User: The target is a phage head-tail connector protein from Eggerthellaceae.

Target sequence: MELLDECRIAVRVASRSLDPELEMLIADAKRDMERVGVRPELLGDDAMDAMAKSAVVCFVKSHFGLDASPDERAFFEQSYRSHVAALLNSDANSASGGGAA

Starting nanobody, numbered sequentially: QVQLVETGGGLVQAGGSLRLSCAASGRTISGYNIAWFRQAPGTEREFVALISEFGSTLYADSVKGRFVISRDNDKNMAYLQMNSLKSEDTAIYYCGAQPYIYGIILGGDERVDYWGQGTQVTVSS

Modelled complex:
């Protein structure tokens, strides 16, 4: 299942009419992960790391739509950050997580 | 709390270029999506372009390939580069800021918490 399809299911949207919003959230999650040191190789469309994919889904759930409660958004925001922290420390991110600046 | 001021409007010949600036004060635009809208007399306000907190962009079909939105968080600025201007681009242009925590509201002005006063762009034929 493609990442866009997973995100659409996760936020309970049946229509493809909101795909531009979902695509922007997916791109923003990847930009944020790269900014903090996640290797681009883990974020590629064809070979995306499974924890990175889960992180993107959490990011989307924390930011998509107006009907999610503040508690749900906070839960998925925290879950996103936990996934990103685990990625940064993983062997898959082996270039030593971008070193200290 | 955030105050936005648009500059760079004016009179320009069709086919010309103009660069609008959106200067923020009161607090940083980090944490906000910045969007440009425009309104001509007798019409509804129309979405032009958006740049997310993280740099992703979206454009209205009428301006794709001609306009480029950008932001510089260090300078607390956002910009709209308008190229290949047409008479139908004549309008008052507004920048707006929406907190990222409200989600992305593409093509609509819902959840724009802060608006500038606008700058007039007039494209002569």
């Amino acid at each position: 299942m493609e990442l866009l399809d997973e995100c659409r299911i996760a936020v309970r949207v049946a229509s493809r009419s909101l795909d531009p919003e979902l695509e922007m959230l997916i791109a923003d999650a990847k930009r944020d992960m790269e900014r903090v040191g996640v290797r681009p190789e883990l974020l590629g469309d064809d070979a995306m790391d499974a924890m990175a994919k889960s992180a993107v889904v959490c990011f989307v759930k924390s930011h998509f739509g107006l009907d999610a409660s503040p508690d749900e958004r906070a839960f998925f925001e925290q879950s996103y950050r936990s996934h990103v922290a685990a990625l940064l420390n993983s062997d898959a991110n082996s270039a030593s997580g971008g070193g200290a600046a | 709390q955030v105050q936005l001021v648009e500059t760079g409007g004016g009179l320009v010949q069709a086919g010309g270029s103009l660069r609008l600036s959106c200067a923020a004060s009161g607090r940083t635009i980090s944490g906000y999506n910045i969007a440009w809208f425009r309104q001509a007399p007798g019409t509804e306000r129309e979405f032009v372009a958006l740049i997310s907190e993280f740099g992703s962009t979206l454009y209205a079909d009428s301006v794709k390939g001609r306009f480029v939105i950008s932001r510089d968080n260090d300078k607390n600025m956002a910009y709209l580069q308008m190229n290949s201007l047409k008479s139908e681009d004549t309008a008052i242009y507004y920048c707006g800021a929406q907190p990222y925590i409200y989600g992305i509201i593409l093509g609509g002005d819902e959840r724009v918490d802060y608006w500038g006063q606008g700058t007039q762009v007039t494209v002569s034929s």

Advisor: Every structure and effect here is predicted, and none rests on a binding measurement.

User: If we swap in L to G at position 50 and L to A at position 106, does the binder hold onto the target any differently?

Advisor: Yes, it is predicted to lose hold. Originally, L50 in CDR2 rests on target M24, and L106 in CDR3 on P20, E21 and M24. The variant has no reliable pose, perhaps because shortening both leucines uncovers that hydrophobic methionine. The starting design remains the incumbent.

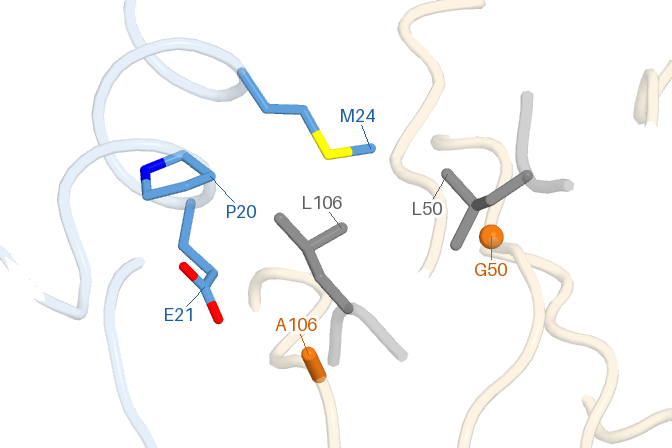
L to G at 50 and L to A at 106 near target P20, E21 and M24, with old side chains gray, new ones orange and target residues blue. Here and below, any dashes link polar atoms that lie close in one sampled model; the discussion ignores those that don't recur across predictions.

User: What's the binding outcome of I to V at position 104 and L to S at position 106?

Advisor: No meaningful shift is predicted, so the incumbent stays. Both CDR3 residues leave target M24 and only graze E21, while binder S56 and R111 lose their grip on target R31 and L66. Leucine at 106 looks dispensable, which casts suspicion on position 50 in the previous step.

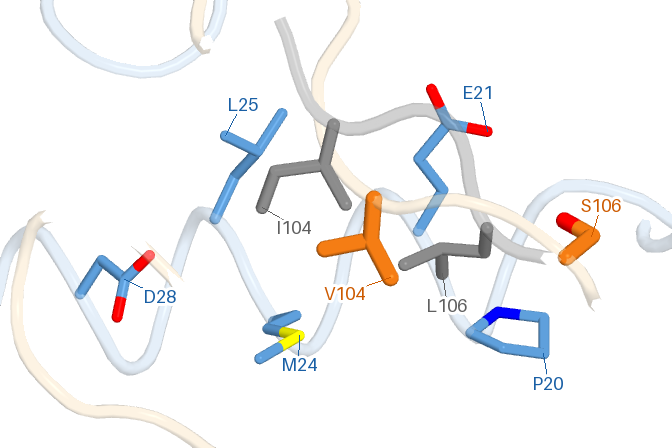
I to V at 104 and L to S at 106 near target P20, E21 and M24.

User: Does binding survive S to K at position 56, Y to L at position 100 and Y to H at position 102 intact?

Advisor: No, predicted binding weakens sharply, with no dependable pose. In the incumbent, CDR2's S56 hydrogen-bonds to target D28 and R31. CDR3's Y100 bonds to D28 and lies against F59 and H63, while Y102 makes only glancing contact. Removing both hydroxyls that reach D28 may be the main cost.

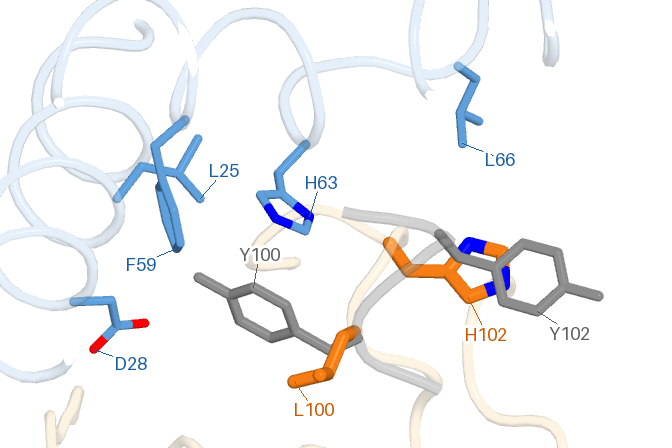
Y to L at 100 and Y to H at 102, overlaid near target D28, F59, H63 and L66.

User: Do Y to F at position 102 and L to V at position 106 change the binder's hold?

Advisor: Not really; it is modelled as much the same, and neither edit is kept. F102 skims target H63 and G65 as the tyrosine does, suggesting the hydroxyl adds little. V106 gives up target P20 and M24 but still sits against E21, adding a backbone hydrogen bond to it.

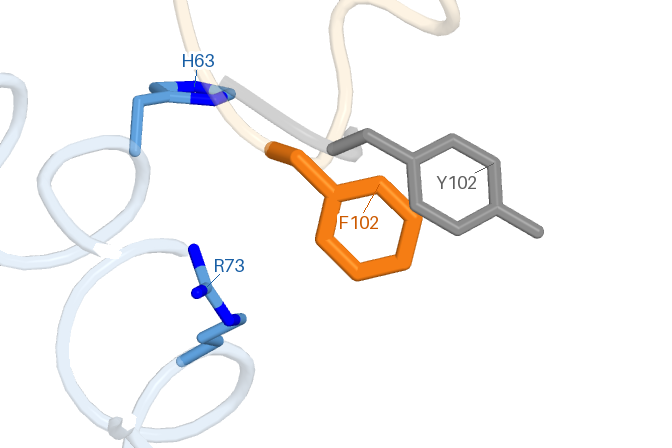
Y to F at 102 near target H63 and R73.

User: What comes of L to T at position 50, S to Y at position 56 and Y to P at position 102?

Advisor: A large predicted reduction, and no convincing pose. Threonine offers target M24 less hydrophobic surface, tyrosine may be too long for the serine's bonds to D28 and R31, and proline constrains the CDR3 backbone. Any of these could be responsible.

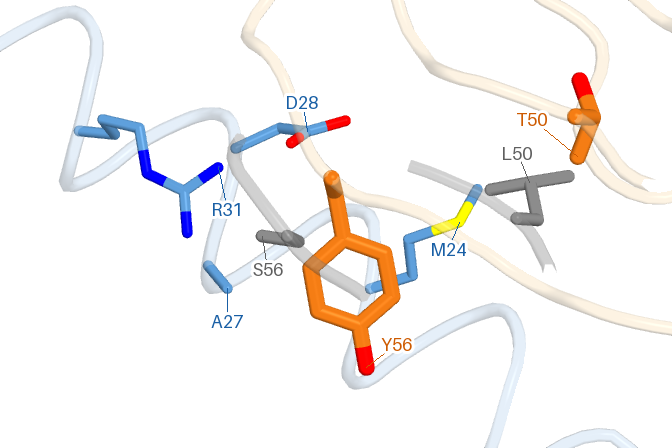
L to T at 50 and S to Y at 56 near target M24, D28 and R31.

User: Does binding survive F to D at position 54, S to I at position 56 and L to I at position 58?

Advisor: No, it is predicted to fall steeply, leaving the pose uncertain. In CDR2, F54 lies across target D28, D32 and F59, so an aspartate there would probably be repelled by the two acids. Isoleucine also lacks S56's hydroxyl. L58 only brushes target M24 and seems a lesser suspect.

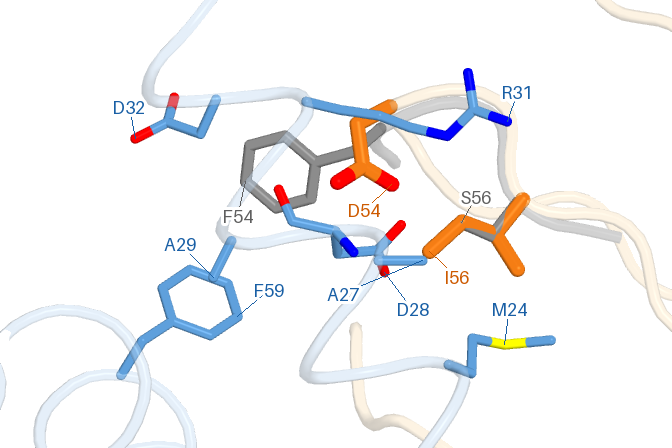
F to D at 54 and S to I at 56, overlaid near target D28, R31, D32 and F59.

User: With E to P at position 53 and G to T at position 103, does the binder hold on differently?

Advisor: Yes, it is predicted to hold on better, and this becomes the incumbent. G103 hardly reaches target H63, whereas threonine has a side chain to rest on L66. Position 53 in CDR2 makes no lasting contact either way, though proline might stiffen the loop or help by removing a charge near an acidic surface. The credit cannot be divided.

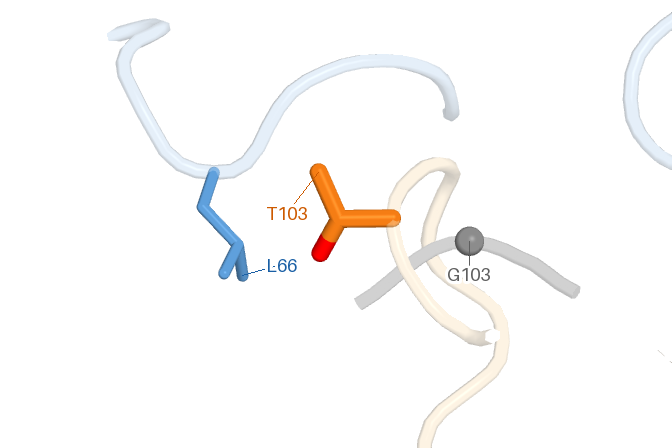
G to T at 103, overlaid near target L66.

User: What's the outcome of G to Y at position 55, Y to S at position 100 and T to Y at position 103?

Advisor: A large drop in predicted binding, with no trustworthy pose. Serine is probably too short to replace Y100, which spans target L25, D28, F59 and H63. The new tyrosines may also crowd the interface, since CDR2's G55 sits near target D28 and R31, and T103 already meets L66.

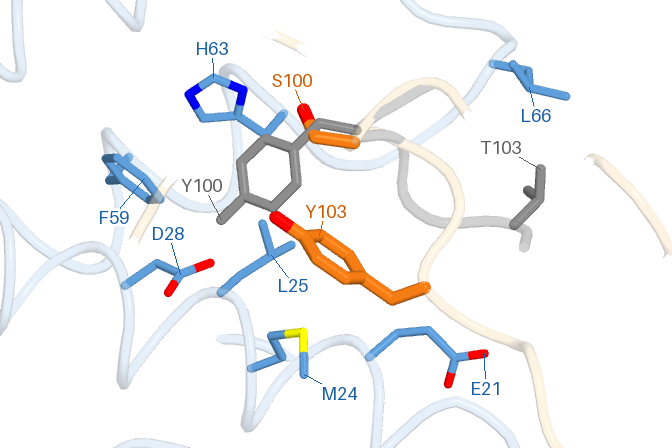
Y to S at 100 and T to Y at 103, overlaid near target D28, F59, H63 and L66.

User: Does binding come through S to D at position 52, Y to N at position 102 and R to K at position 111 intact?

Advisor: No, the modelled binding is far weaker and the pose unresolved. CDR2's S52 hydrogen-bonds to target D28, where aspartate would set acid against acid. Y102 now shares a backbone bond with target H63 and leans on F64, which asparagine would cover poorly. CDR3's R111 only skims target L66.

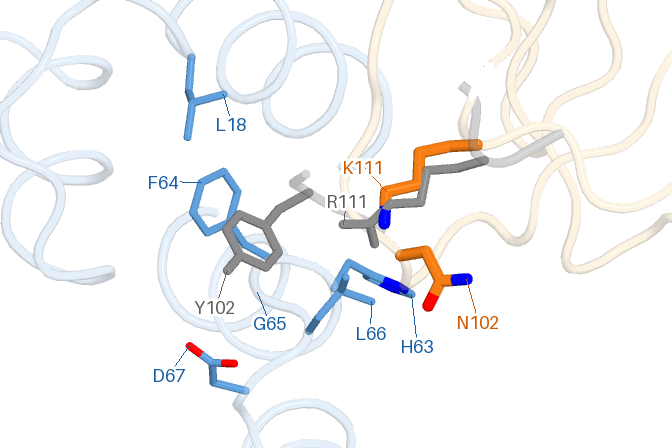
Y to N at 102 and R to K at 111, overlaid near target H63, F64 and L66.

User: If we swap in T to V at position 57 and Y to W at position 100, does the hold change?

Advisor: Yes, the binder is expected to lose much of its hold, and no clear pose emerges. CDR2's T57 scarcely meets target M24, so tryptophan is the likelier cause. It is aromatic, but bulkier than Y100 and without the hydroxyl for target D28.

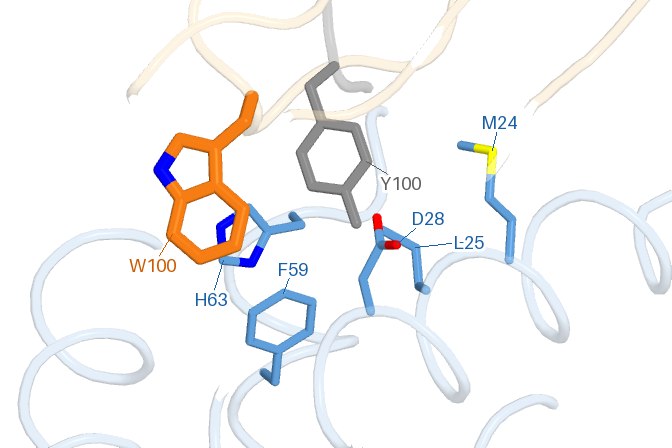
Y to W at 100 near target L25, D28, F59 and H63.

User: How does binding fare with F to H at position 54 and S to Y at position 56?

Advisor: A large reduction is predicted, again without a reliable pose. Histidine is a smaller, more polar cover for target F59 than F54. S56 fits against target M24 while bonding to D28 and R31, and tyrosine may not fit that space.

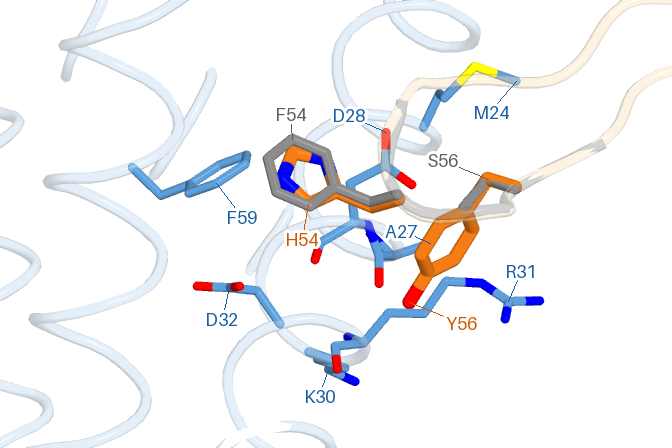
F to H at 54 and S to Y at 56, overlaid near target M24, D28, R31 and F59.

User: Does binding survive P to E at position 99 and I to A at position 104?

Advisor: Yes, and it is predicted to improve, giving a new incumbent. Direct contacts explain little: position 99 has no steady partner before or after, and A104 grazes target L18 and E21 where isoleucine grazes E21. Binder Y102 does gain a backbone bond with target G65, so shedding the proline or the bulk may let CDR3 settle better.

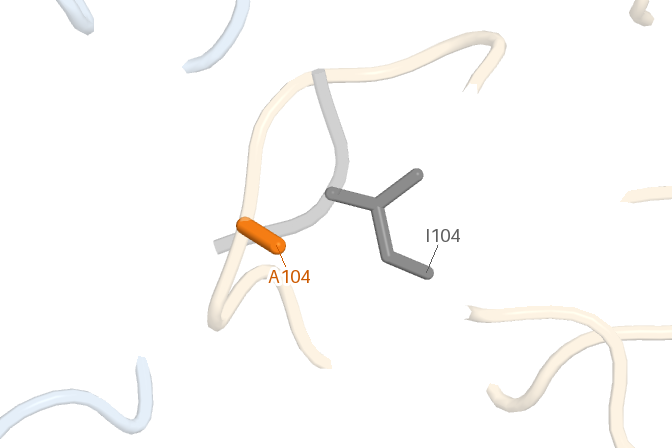
I to A at 104, with no target residue close enough to draw.

User: Do Y to R at position 100, A to K at position 104 and L to Y at position 106 alter the hold?

Advisor: Yes, the predicted hold is far weaker. R100 gives up the tyrosine's contacts with target L25, D28, F59 and H63 and puts its positive charge near R73. K104 remains peripheral, and Y106 loses the leucine's backbone bond to target E21 and its packing on M24. Binder I101 and Y102 lose packing too, suggesting a wider disturbance of CDR3.

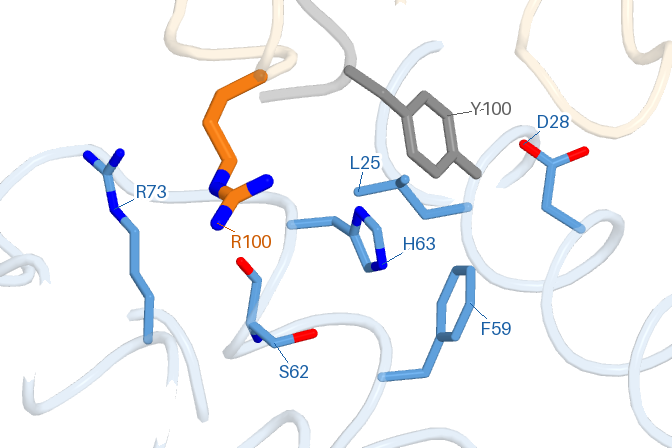
Y to R at 100 near target D28, F59, H63 and R73.

User: What's the binding outcome of Y to K at position 100, T to G at position 103 and L to Q at position 106?

Advisor: A predicted improvement, in a shifted pose that becomes the incumbent. K100 leaves target D28 to lie along H63, F64, G65 and R73, hydrogen-bonding to the backbone of D67. Restored G103 trades packing on target G65 and L66 for a backbone bond to E21, and Q106 moves from E21 and M24 to bond with the backbone of S17.

Lysine is positive too, so charge alone cannot explain the arginine result. The edits may work together to reseat the loop.

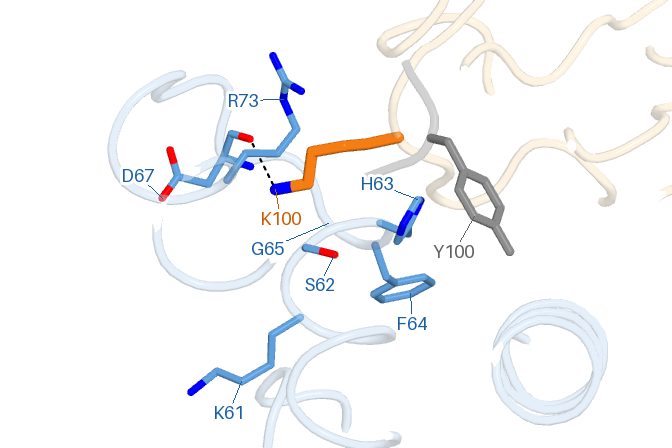
Y to K at 100, overlaid near target H63, F64, G65, D67 and R73.

User: Does binding stay intact with S to G at position 52 and A to I at position 104?

Advisor: No, it weakens greatly in the prediction. S52 rests on target M24 and bonds to D28, while glycine barely reaches either. I104 keeps alanine's backbone bond to target E21, but binder L58 and K100 lose some packing. The missing serine hydroxyl is a plausible cause, though isoleucine may contribute.

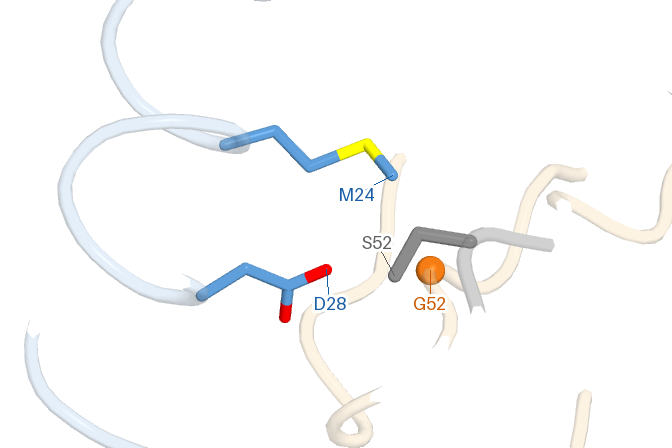
S to G at 52 near target M24 and D28.

User: Does the binder hold on differently with S to G at position 52 and Y to I at position 102?

Advisor: Yes, far more weakly by prediction, with no credible pose. Besides losing serine's bond to target D28, it loses the Y102 ring, which now nestles against target L18, F64, G65 and L66. Branched isoleucine may fill that broad patch poorly.

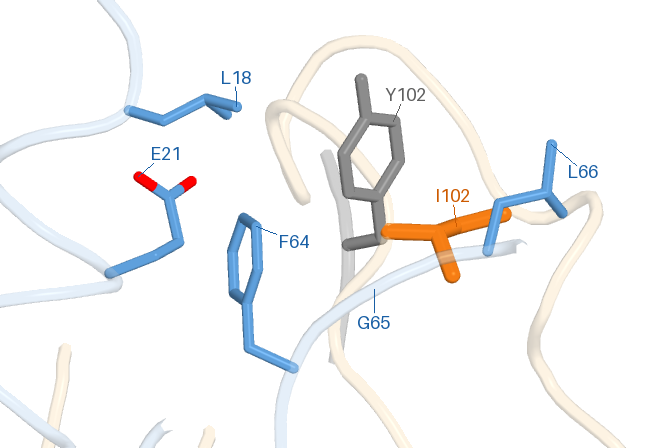
Y to I at 102 near target L18, F64, G65 and L66.

User: What results from S to I at position 56, I to F at position 101 and Y to K at position 102?

Advisor: A steep predicted reduction, and no settled pose. Isoleucine cannot make S56's bond to target D28. CDR3's I101 fits against target E21 and L25 and pairs its backbone with H63 and G65, an arrangement a ring could disturb. Lysine would bring charge to Y102's largely hydrophobic patch.

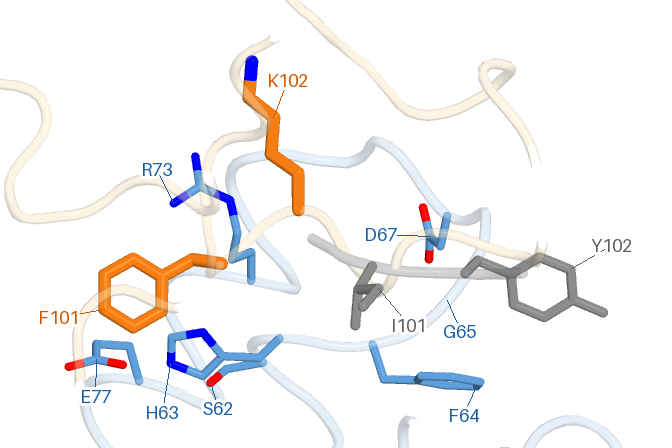
I to F at 101 and Y to K at 102, overlaid near target H63, F64, G65 and R73.

User: Does binding survive Y to I at position 102 and I to Y at position 105?

Advisor: No, it is computed to weaken severely, with no dependable pose. Binder S52 is present this time, which strengthens the suspicion that losing the Y102 ring is costly. However, CDR3's I105 makes a backbone bond to target E21, and its replacement could matter too.

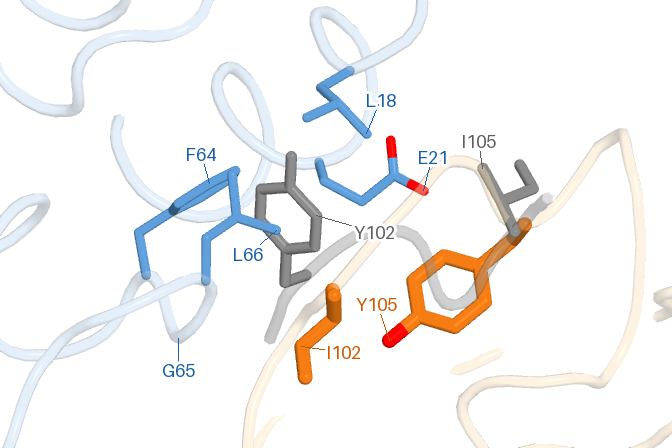
Y to I at 102 and I to Y at 105 near target L18, E21, F64 and L66.

User: If we swap in A to I at position 104 and I to Y at position 105, does the hold change?

Advisor: Yes, a large loss of hold is predicted. Y105 keeps the backbone bond to target E21 and adds packing there, but I104 loses alanine's bond to it. Binder S52, L58 and K100 slip from target M24, E21 and H63, respectively. Extra bulk here may unseat both loops.

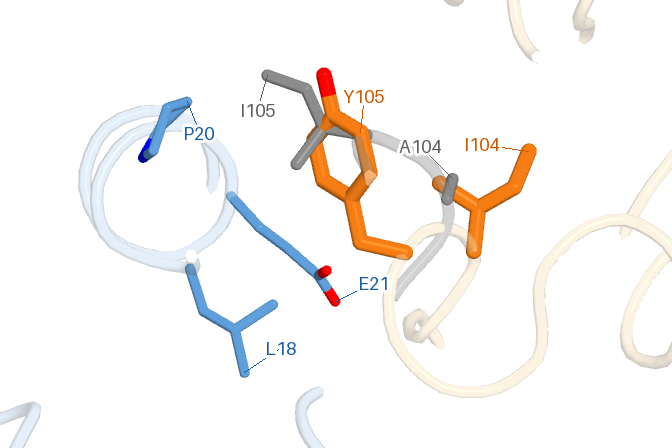
A to I at 104 and I to Y at 105, overlaid near target L18, P20 and E21.

User: Which design is best overall?

Advisor: The incumbent, which carries E to P at position 53, P to E at 99, Y to K at 100, I to A at 104 and L to Q at 106. It is predicted to bind far better than the start, with moderate confidence in the interface.

Final sequence: QVQLVETGGGLVQAGGSLRLSCAASGRTISGYNIAWFRQAPGTEREFVALISPFGSTLYADSVKGRFVISRDNDKNMAYLQMNSLKSEDTAIYYCGAQEKIYGAIQGGDERVDYWGQGTQVTVSS

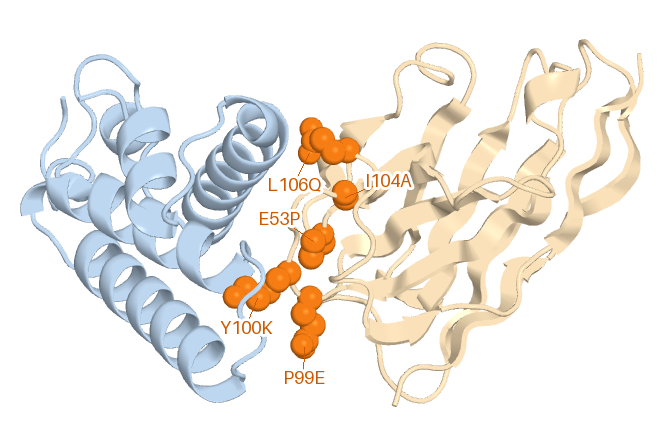
The whole final complex, target pale blue and binder pale orange, with side chains that differ from the start as orange spheres.

User: What does this target want from a binder?

Advisor: In CDR2, the predictions favor small hydroxyl side chains at 52 and 56 for target D28, phenylalanine at 54 against D28, D32 and F59, and leucines at 50 and 58 around M24.

In CDR3, they favor lysine at 100 reaching the backbone of target D67, alongside a glutamate at 99 that forms a salt bridge with R73 in the final pose. Isoleucine at 101 pairs its backbone with target H63 and G65, and an aromatic ring at 102 covers L18, F64 and L66. Glycine, alanine and isoleucine at 103 to 105 present backbone to target E21, glutamine at 106 reaches S17, and binder E110 and R111 rest on target L66.

The predictions argue against acids at 52 or 54, bulk at 56, losing the ring at 102, and enlarging 104 or 105 in the final pose. Because the edits come in groups, these preferences for single positions remain inferences.